Designing a nanobody against a DUF2508 domain-containing protein

The target is a DUF2508 domain-containing protein from Eubacteriales, or possibly one domain of it.

Target sequence: MPTNTNHHYEADVYLRSSYSDLITEIALVRKEIEAADNLFQNASDPDLIDSYIFQGNAARKRYSFLIKQAKRTPALT

Starting nanobody, numbered sequentially rather than by an antibody scheme: QLQLVESGGGLVQAGGSMRLSCAASRNVDGLVVGWHRQAPGKQRELVAKIILDLPFYADSVKGRFTISRDNTKNTVYLQMNSLKVEDTAVYYCAALDYSSRRRYWGQGTQVTVSS

Modelled complex:
Amino acid sequence: MPTNTNHHYEADVYLRSSYSDLITEIALVRKEIEAADNLFQNASDPDLIDSYIFQGNAARKRYSFLIKQAKRTPALT
Amino acid sequence: QLQLVESGGGLVQAGGSMRLSCAASRNVDGLVVGWHRQAPGKQRELVAKIILDLPFYADSVKGRFTISRDNTKNTVYLQMNSLKVEDTAVYYCAALDYSSRRRYWGQGTQVTVSS
Repeated sequence: MPTNTNHHYEADVYLRSSYSDLITEIALVRKEIEAADNLFQNASDPDLIDSYIFQGNAARKRYSFLIKQAKRTPALT
Repeated sequence: QLQLVESGGGLVQAGGSMRLSCAASRNVDGLVVGWHRQAPGKQRELVAKIILDLPFYADSVKGRFTISRDNTKNTVYLQMNSLKVEDTAVYYCAALDYSSRRRYWGQGTQVTVSS
């Protein structure tokens, strides 16, 4: 059942209870961003290059999302 | 097309500081921008890069060098402190654009650290 967009108690509790998870996720995505860039820089096969570009783009998008979540919890920063 | 112009190199005493600048001809905040260096007779090596707001450093420069980006000036900086003779090299700015699969290089700037 979709209860989306509602500022629900569940969403607020999730953000607060997952702040340590948020920091952990940011650290993991940071490593993924660097790994994808390193793989790209060392690749010469066009298909591998494309694969690493997609991998890097996905990680950067996830990072951007996580940073937005972190900014929306300024009491925890 | 993206053009990169390095500046700020020169001669410095060991233990000293120097700041390199990499001016881009257009906005680079979506690109991976970094500094590489090449000493005589050695392979070019990554020194530092910045992806979004995340800096990454080679082990040999951690704690001494700081990369930063000023998107309002389309410029990336490398602050180099506690310089060593081993840091002597030509320093190149590079930008990687994943969407075009292109890497762009500057012309390089010489950094010479004298003991």

Every structure and outcome here reflects a computer prediction of the interface, not a laboratory measurement.

What happens when the nanobody's Leu52 is mutated to Asp in CDR2, along with Arg103 to Leu in CDR3?

Result: The pair is computed to be unfavorable. Leu52 rests against the target's Arg60 and Tyr63, and Arg103 against its Gln41. The mutant cannot be placed reliably, so its contacts are unknown. The starting nanobody remains the template, the best design so far.

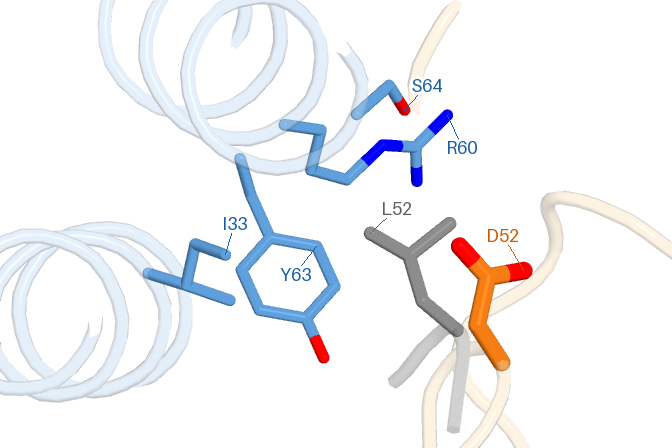
Leu52 to Asp is overlaid on the template's pose, with the old side chain gray, the new one orange, and target Ile33, Arg60, Tyr63 and Ser64 blue. Only one of the repeated predictions is pictured each time, with dashes for its possible hydrogen bonds; the discussion ignores those that don't recur across predictions.

What about Leu52 to Ile, together with Leu96 to His in CDR3?

Result: This design is computed to be strongly favorable and becomes the template. Ile52 meets target Arg60 and Tyr63, as leucine does. His96 keeps the contact with target Phe40, and adds packing against Gln41 and a hydrogen bond to Asp37. Binder Tyr98 now reaches target Arg60, while binder Gly30 loses its backbone hydrogen bond to that residue. A polar ring plausibly suits the mixed surface facing position 96, though either mutation may contribute.

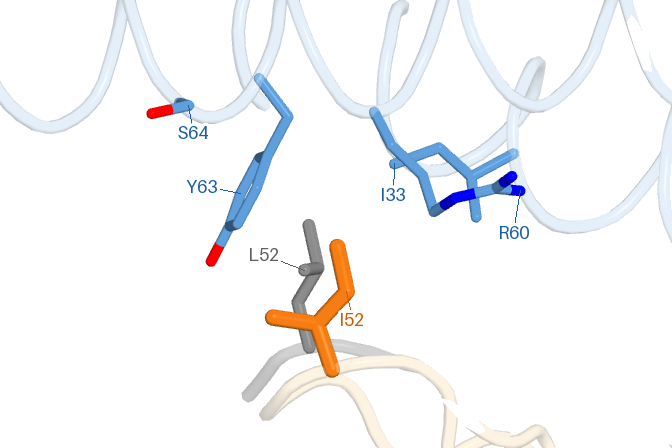
Leu52 to Ile is shown beside target Ile33, Arg60 and Tyr63.

How does this template respond to Ile51 to Lys and Asp53 to Tyr, both in CDR2?

Result: The change is computed to be strongly unfavorable. Binder Ile51 lies against target Ile33 and Asp37, and binder Asp53 touches and hydrogen-bonds to target Tyr63. No dependable pose emerges afterward. A partly buried charge or the bulkier ring could be responsible.

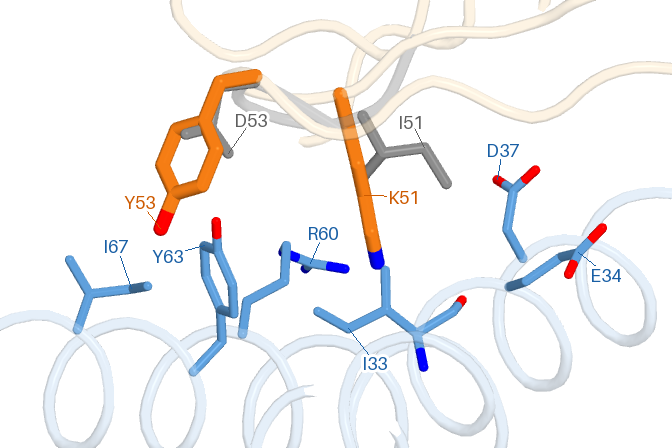
Ile51 to Lys and Asp53 to Tyr are overlaid near target Ile33, Asp37 and Tyr63.

What comes of adding acidic side chains, with Gly30 to Asp in CDR1 and Arg103 to Glu?

Result: Together they are computed to be highly unfavorable. In the template, Gly30 has no lasting contact, whereas Arg103 packs against and hydrogen-bonds to target Gln41. The mutant's placement is uncertain, but glutamate's inability to donate such a bond may matter.

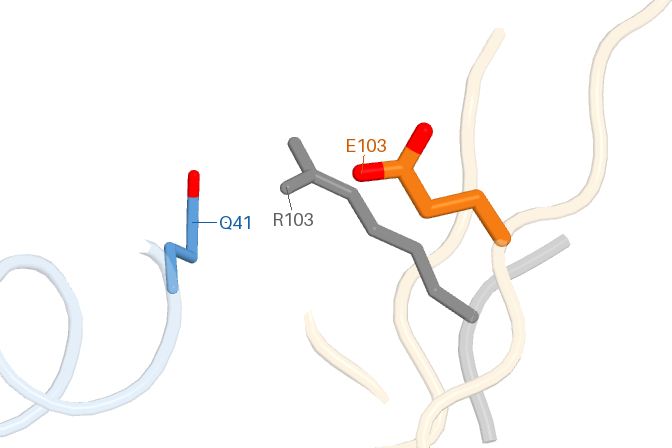
Arg103 to Glu appears next to target Gln41.

What if two aromatic residues trade identities, Phe56 to Tyr in CDR2 and Tyr98 to Phe in CDR3?

Result: The exchange is computed to be strongly unfavorable, leaving no trustworthy pose. Binder Phe56 sits against target Arg30 and Glu34. Binder Tyr98 contacts target Phe40, Ile53 and Arg60 and hydrogen-bonds to Asp37. Removing its hydroxyl is a plausible cause, though adding one at position 56 could also hurt.

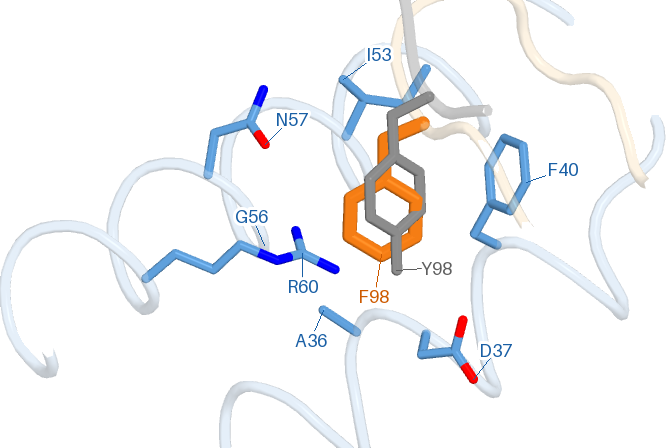
Tyr98 to Phe is drawn among target Asp37, Phe40, Ile53 and Arg60.

How do Lys49 to Asn and Asp53 to Val fare in CDR2?

Result: This design is computed to be very unfavorable. Binder Lys49 forms a salt bridge with target Asp37 and a hydrogen bond with Asn38. The new contacts cannot be read with confidence, but asparagine lacks lysine's charge and reach, and valine's side chain cannot hydrogen-bond to target Tyr63.

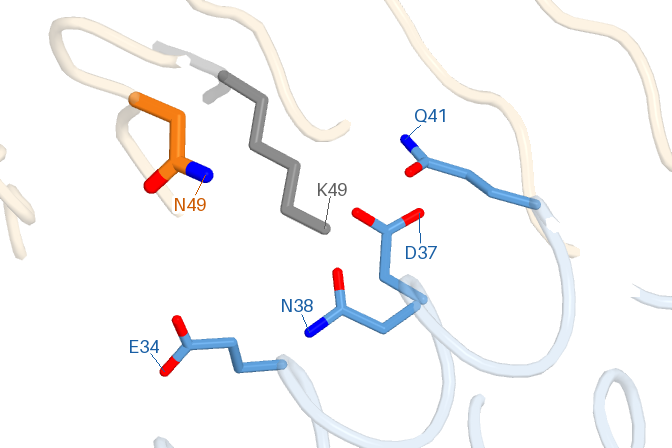
Lys49 to Asn is shown with target Glu34, Asp37 and Asn38.

What follows from Tyr98 to Ala and Arg101 to Ser in CDR3?

Result: Trimming both side chains is computed to be strongly unfavorable, and the nanobody finds no clear position. Alanine removes the ring and hydroxyl that face target Phe40 and Asp37. Serine replaces an arginine that pairs with target Asp50 and lies along Ile49 and Ile53. Either loss could be costly.

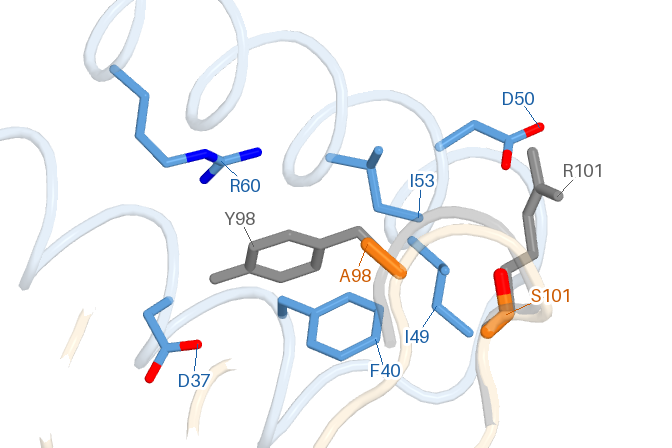
Tyr98 to Ala and Arg101 to Ser are overlaid near target Asp37, Phe40, Asp50 and Ile53.

And Arg101 to Lys alone, which keeps the positive charge?

Result: It is computed to be strongly unfavorable. Lysine retains the salt bridge to target Asp50 and the contact with Ile53, losing only Ile49. Arginine's broad, flat tip may fit better, but the contacts do not explain so large an effect.

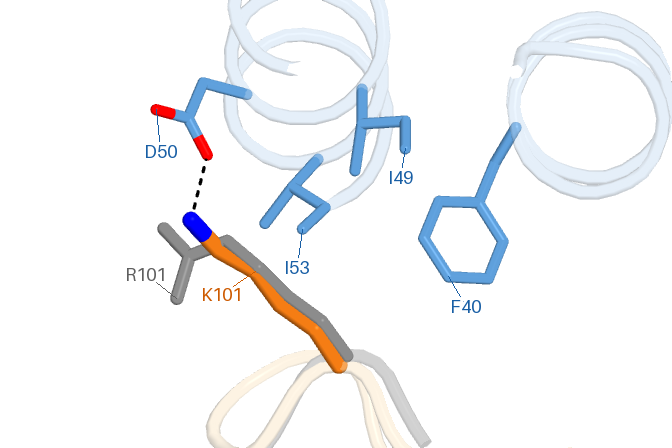
Arg101 to Lys appears beside target Ile49, Asp50 and Ile53.

What does Arg103 to Ser do by itself?

Result: This single mutation is computed to be highly unfavorable, with no reliable pose. Serine is probably too short to reproduce arginine's packing and hydrogen bond with target Gln41, and it also removes a charge.

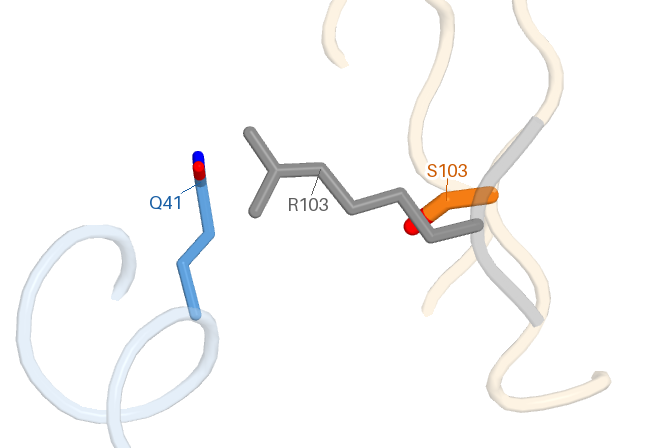
Arg103 to Ser is drawn with target Gln41.

How about Lys49 to Ser combined with Arg103 to Leu?

Result: The combination is computed to be strongly unfavorable, so the template still carries only Ile52 and His96 as mutations. The mutant's pose is unresolved. Serine cannot form lysine's salt bridge to target Asp37, and leucine's side chain offers no hydrogen bond to target Gln41.

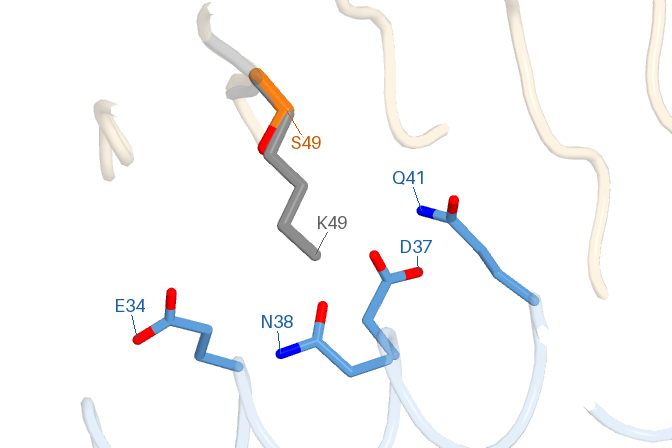
Lys49 to Ser is overlaid near target Glu34, Asp37 and Asn38.

What happens in CDR2 with Ile52 to Asp and Leu54 to Trp?

Result: The design is computed to be favorable and is the new template. Asp52 gives up target Tyr63 but stays against Arg60, now with a salt bridge. Trp54 keeps leucine's contacts with target Arg30 and Tyr63 and extends to Ile33. Charge pairing, the broader ring or both may help.

Nearby, binder Ile51 trades target Ile33 for Glu34, and binder Asp53 lets go of target Tyr63. In CDR3, His96 gains a hydrogen bond to target Gln41, and Arg103 gains one to the backbone of target Phe40.

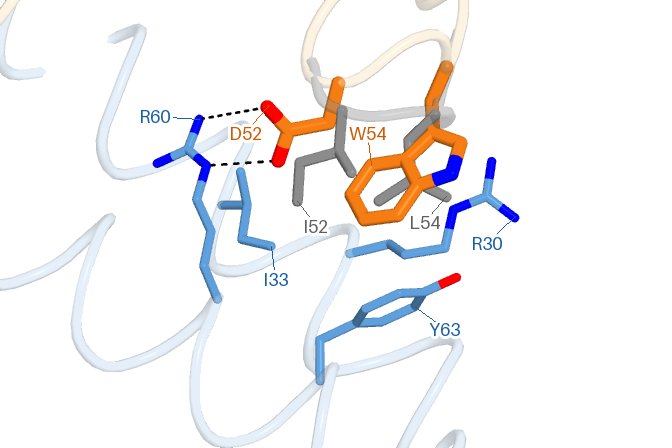
Ile52 to Asp and Leu54 to Trp are shown with target Arg30, Ile33, Arg60 and Tyr63.

From here, what is the effect of Asp52 to Trp with Arg103 to Leu?

Result: The pair is computed to be strongly unfavorable, and the mutant cannot be positioned with confidence. Tryptophan cannot keep the salt bridge to target Arg60. Leucine replaces an arginine that hydrogen-bonds to the target backbone at Phe40 and Ala43 and presses against Phe40 and Gln41.

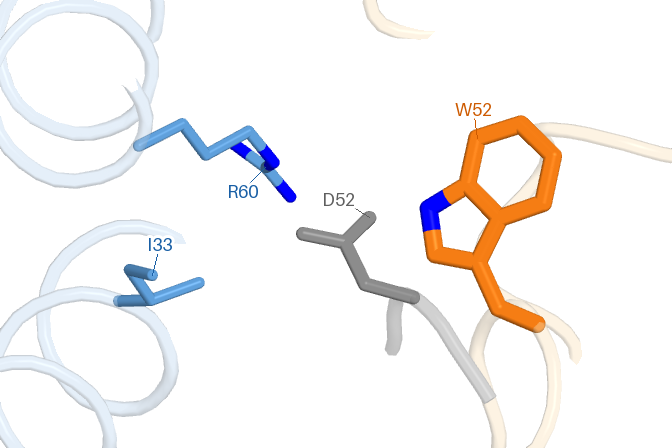
Asp52 to Trp is overlaid beside target Ile33 and Arg60.

What does Asp52 to Trp do on its own?

Result: Alone, it is computed to be favorable, and it joins the template. Trp52 spreads across target Ile33, Arg60 and Tyr63, which apparently outweighs the lost salt bridge. The binder's framework His36 now touches target Gln41, and binder Lys49 adds packing against target Asp37 and a hydrogen bond to the Glu34 backbone. Binder Ile51 leaves target Glu34 and Asp37, and binder Arg101 leaves target Ile49. The previous design differs only by Leu103, which ties its setback to that mutation.

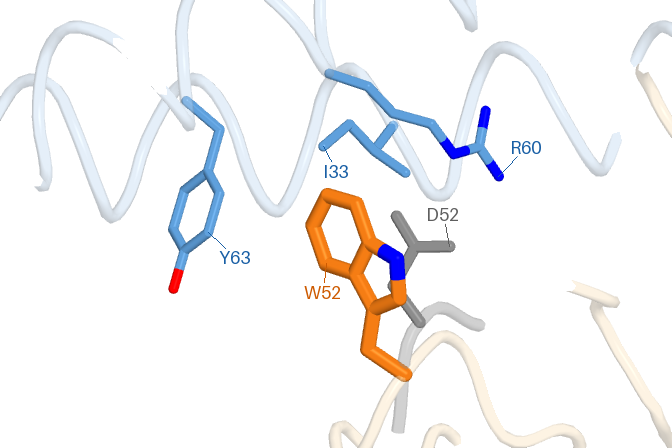
Asp52 to Trp is shown among target Ile33, Arg60 and Tyr63.

What if this template receives Lys49 to Gln and Arg103 to Glu?

Result: The design is computed to be strongly unfavorable, and its placement is unclear. Neutral glutamine cannot keep lysine's salt bridge to target Asp37. Glutamate cannot donate arginine's hydrogen bonds to the target backbone at Phe40, Gln41 and Ala43. Either loss may be responsible.

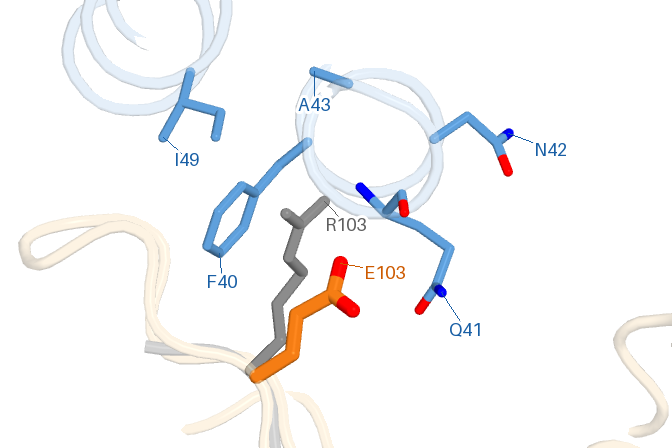
Arg103 to Glu is overlaid near target Phe40, Gln41 and Ala43.

How does CDR3 take Arg101 to Pro and Arg102 to Tyr?

Result: The change is computed to be very unfavorable. Pro101 touches target Ile53 but forfeits the salt bridge to Asp50. Arg102 only grazes target Phe40, and Tyr102 finds no consistent partner. Binder Ile51 and Arg103 gain packing with target Asp37 and Gln41, respectively. However, binder Val32 leaves Asp37, and Gln41 loses its packing with binder His36 and its hydrogen bond with His96. Losing arginine's particular fit or stiffening the loop with proline may be the cause.

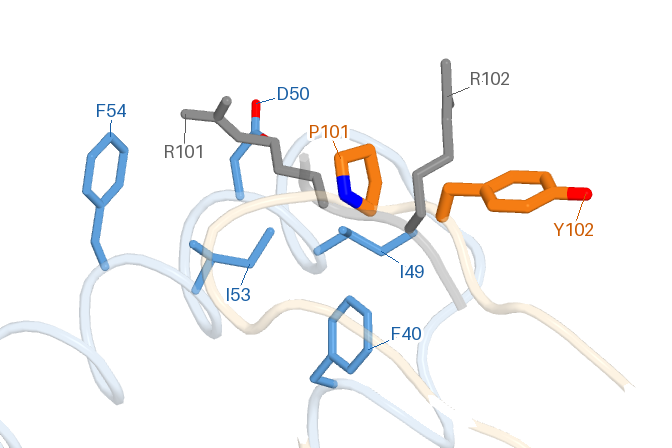
Arg101 to Pro and Arg102 to Tyr appear with target Phe40, Asp50 and Ile53.

What about His96 to Thr by itself?

Result: It is computed to be highly unfavorable. Thr96 still touches target Phe40 but loses histidine's hydrogen bonds to Asp37 and Gln41 and its packing against Gln41. Binder His36 also leaves Gln41, while binder Arg103 trades its Phe40 contacts for packing against Gln41. Though polar, threonine is probably too short to bridge these target residues.

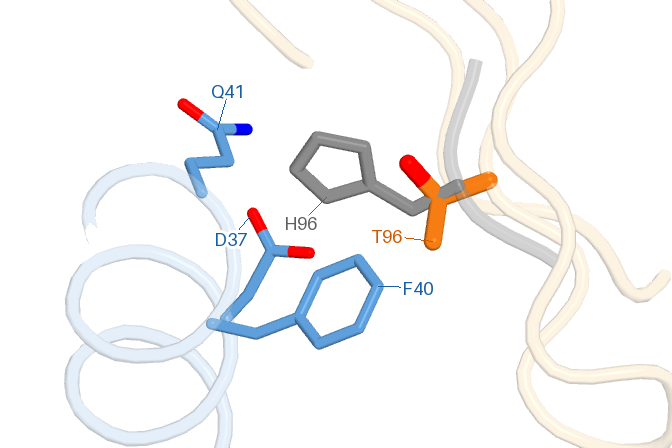
His96 to Thr is drawn with target Asp37, Phe40 and Gln41.

The best design overall carries Leu52 to Trp, Leu54 to Trp and Leu96 to His. It is computed to be strongly favorable relative to the start, with a confidently predicted interface.

Final nanobody: QLQLVESGGGLVQAGGSMRLSCAASRNVDGLVVGWHRQAPGKQRELVAKIIWDWPFYADSVKGRFTISRDNTKNTVYLQMNSLKVEDTAVYYCAAHDYSSRRRYWGQGTQVTVSS

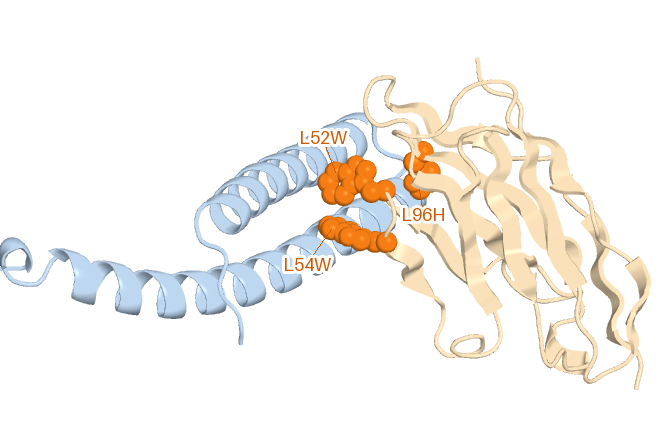
The final complex shows the target in pale blue and the nanobody in pale orange, with Trp52, Trp54 and His96 as orange spheres.

Against this largely helical site, the predictions favor broad aromatic side chains at binder positions 52 and 54, covering target Arg30, Ile33, Arg60 and Tyr63, with binder Ile51 and Phe56 alongside. Around target Asp37 they favor a positive charge from binder Lys49 and hydrogen-bonding rings from His96 and Tyr98. They also favor arginine at binder position 101, facing target Asp50, and at 103, reaching the target backbone around Gln41.

The clearest predicted mutations to avoid, each tested alone, are His96 to Thr, Arg103 to Ser or Leu, and even Arg101 to Lys. Keeping binder Lys49, Ile51, Phe56 and Tyr98 also looks prudent, though that evidence, like the case for Trp54, comes only from paired mutations.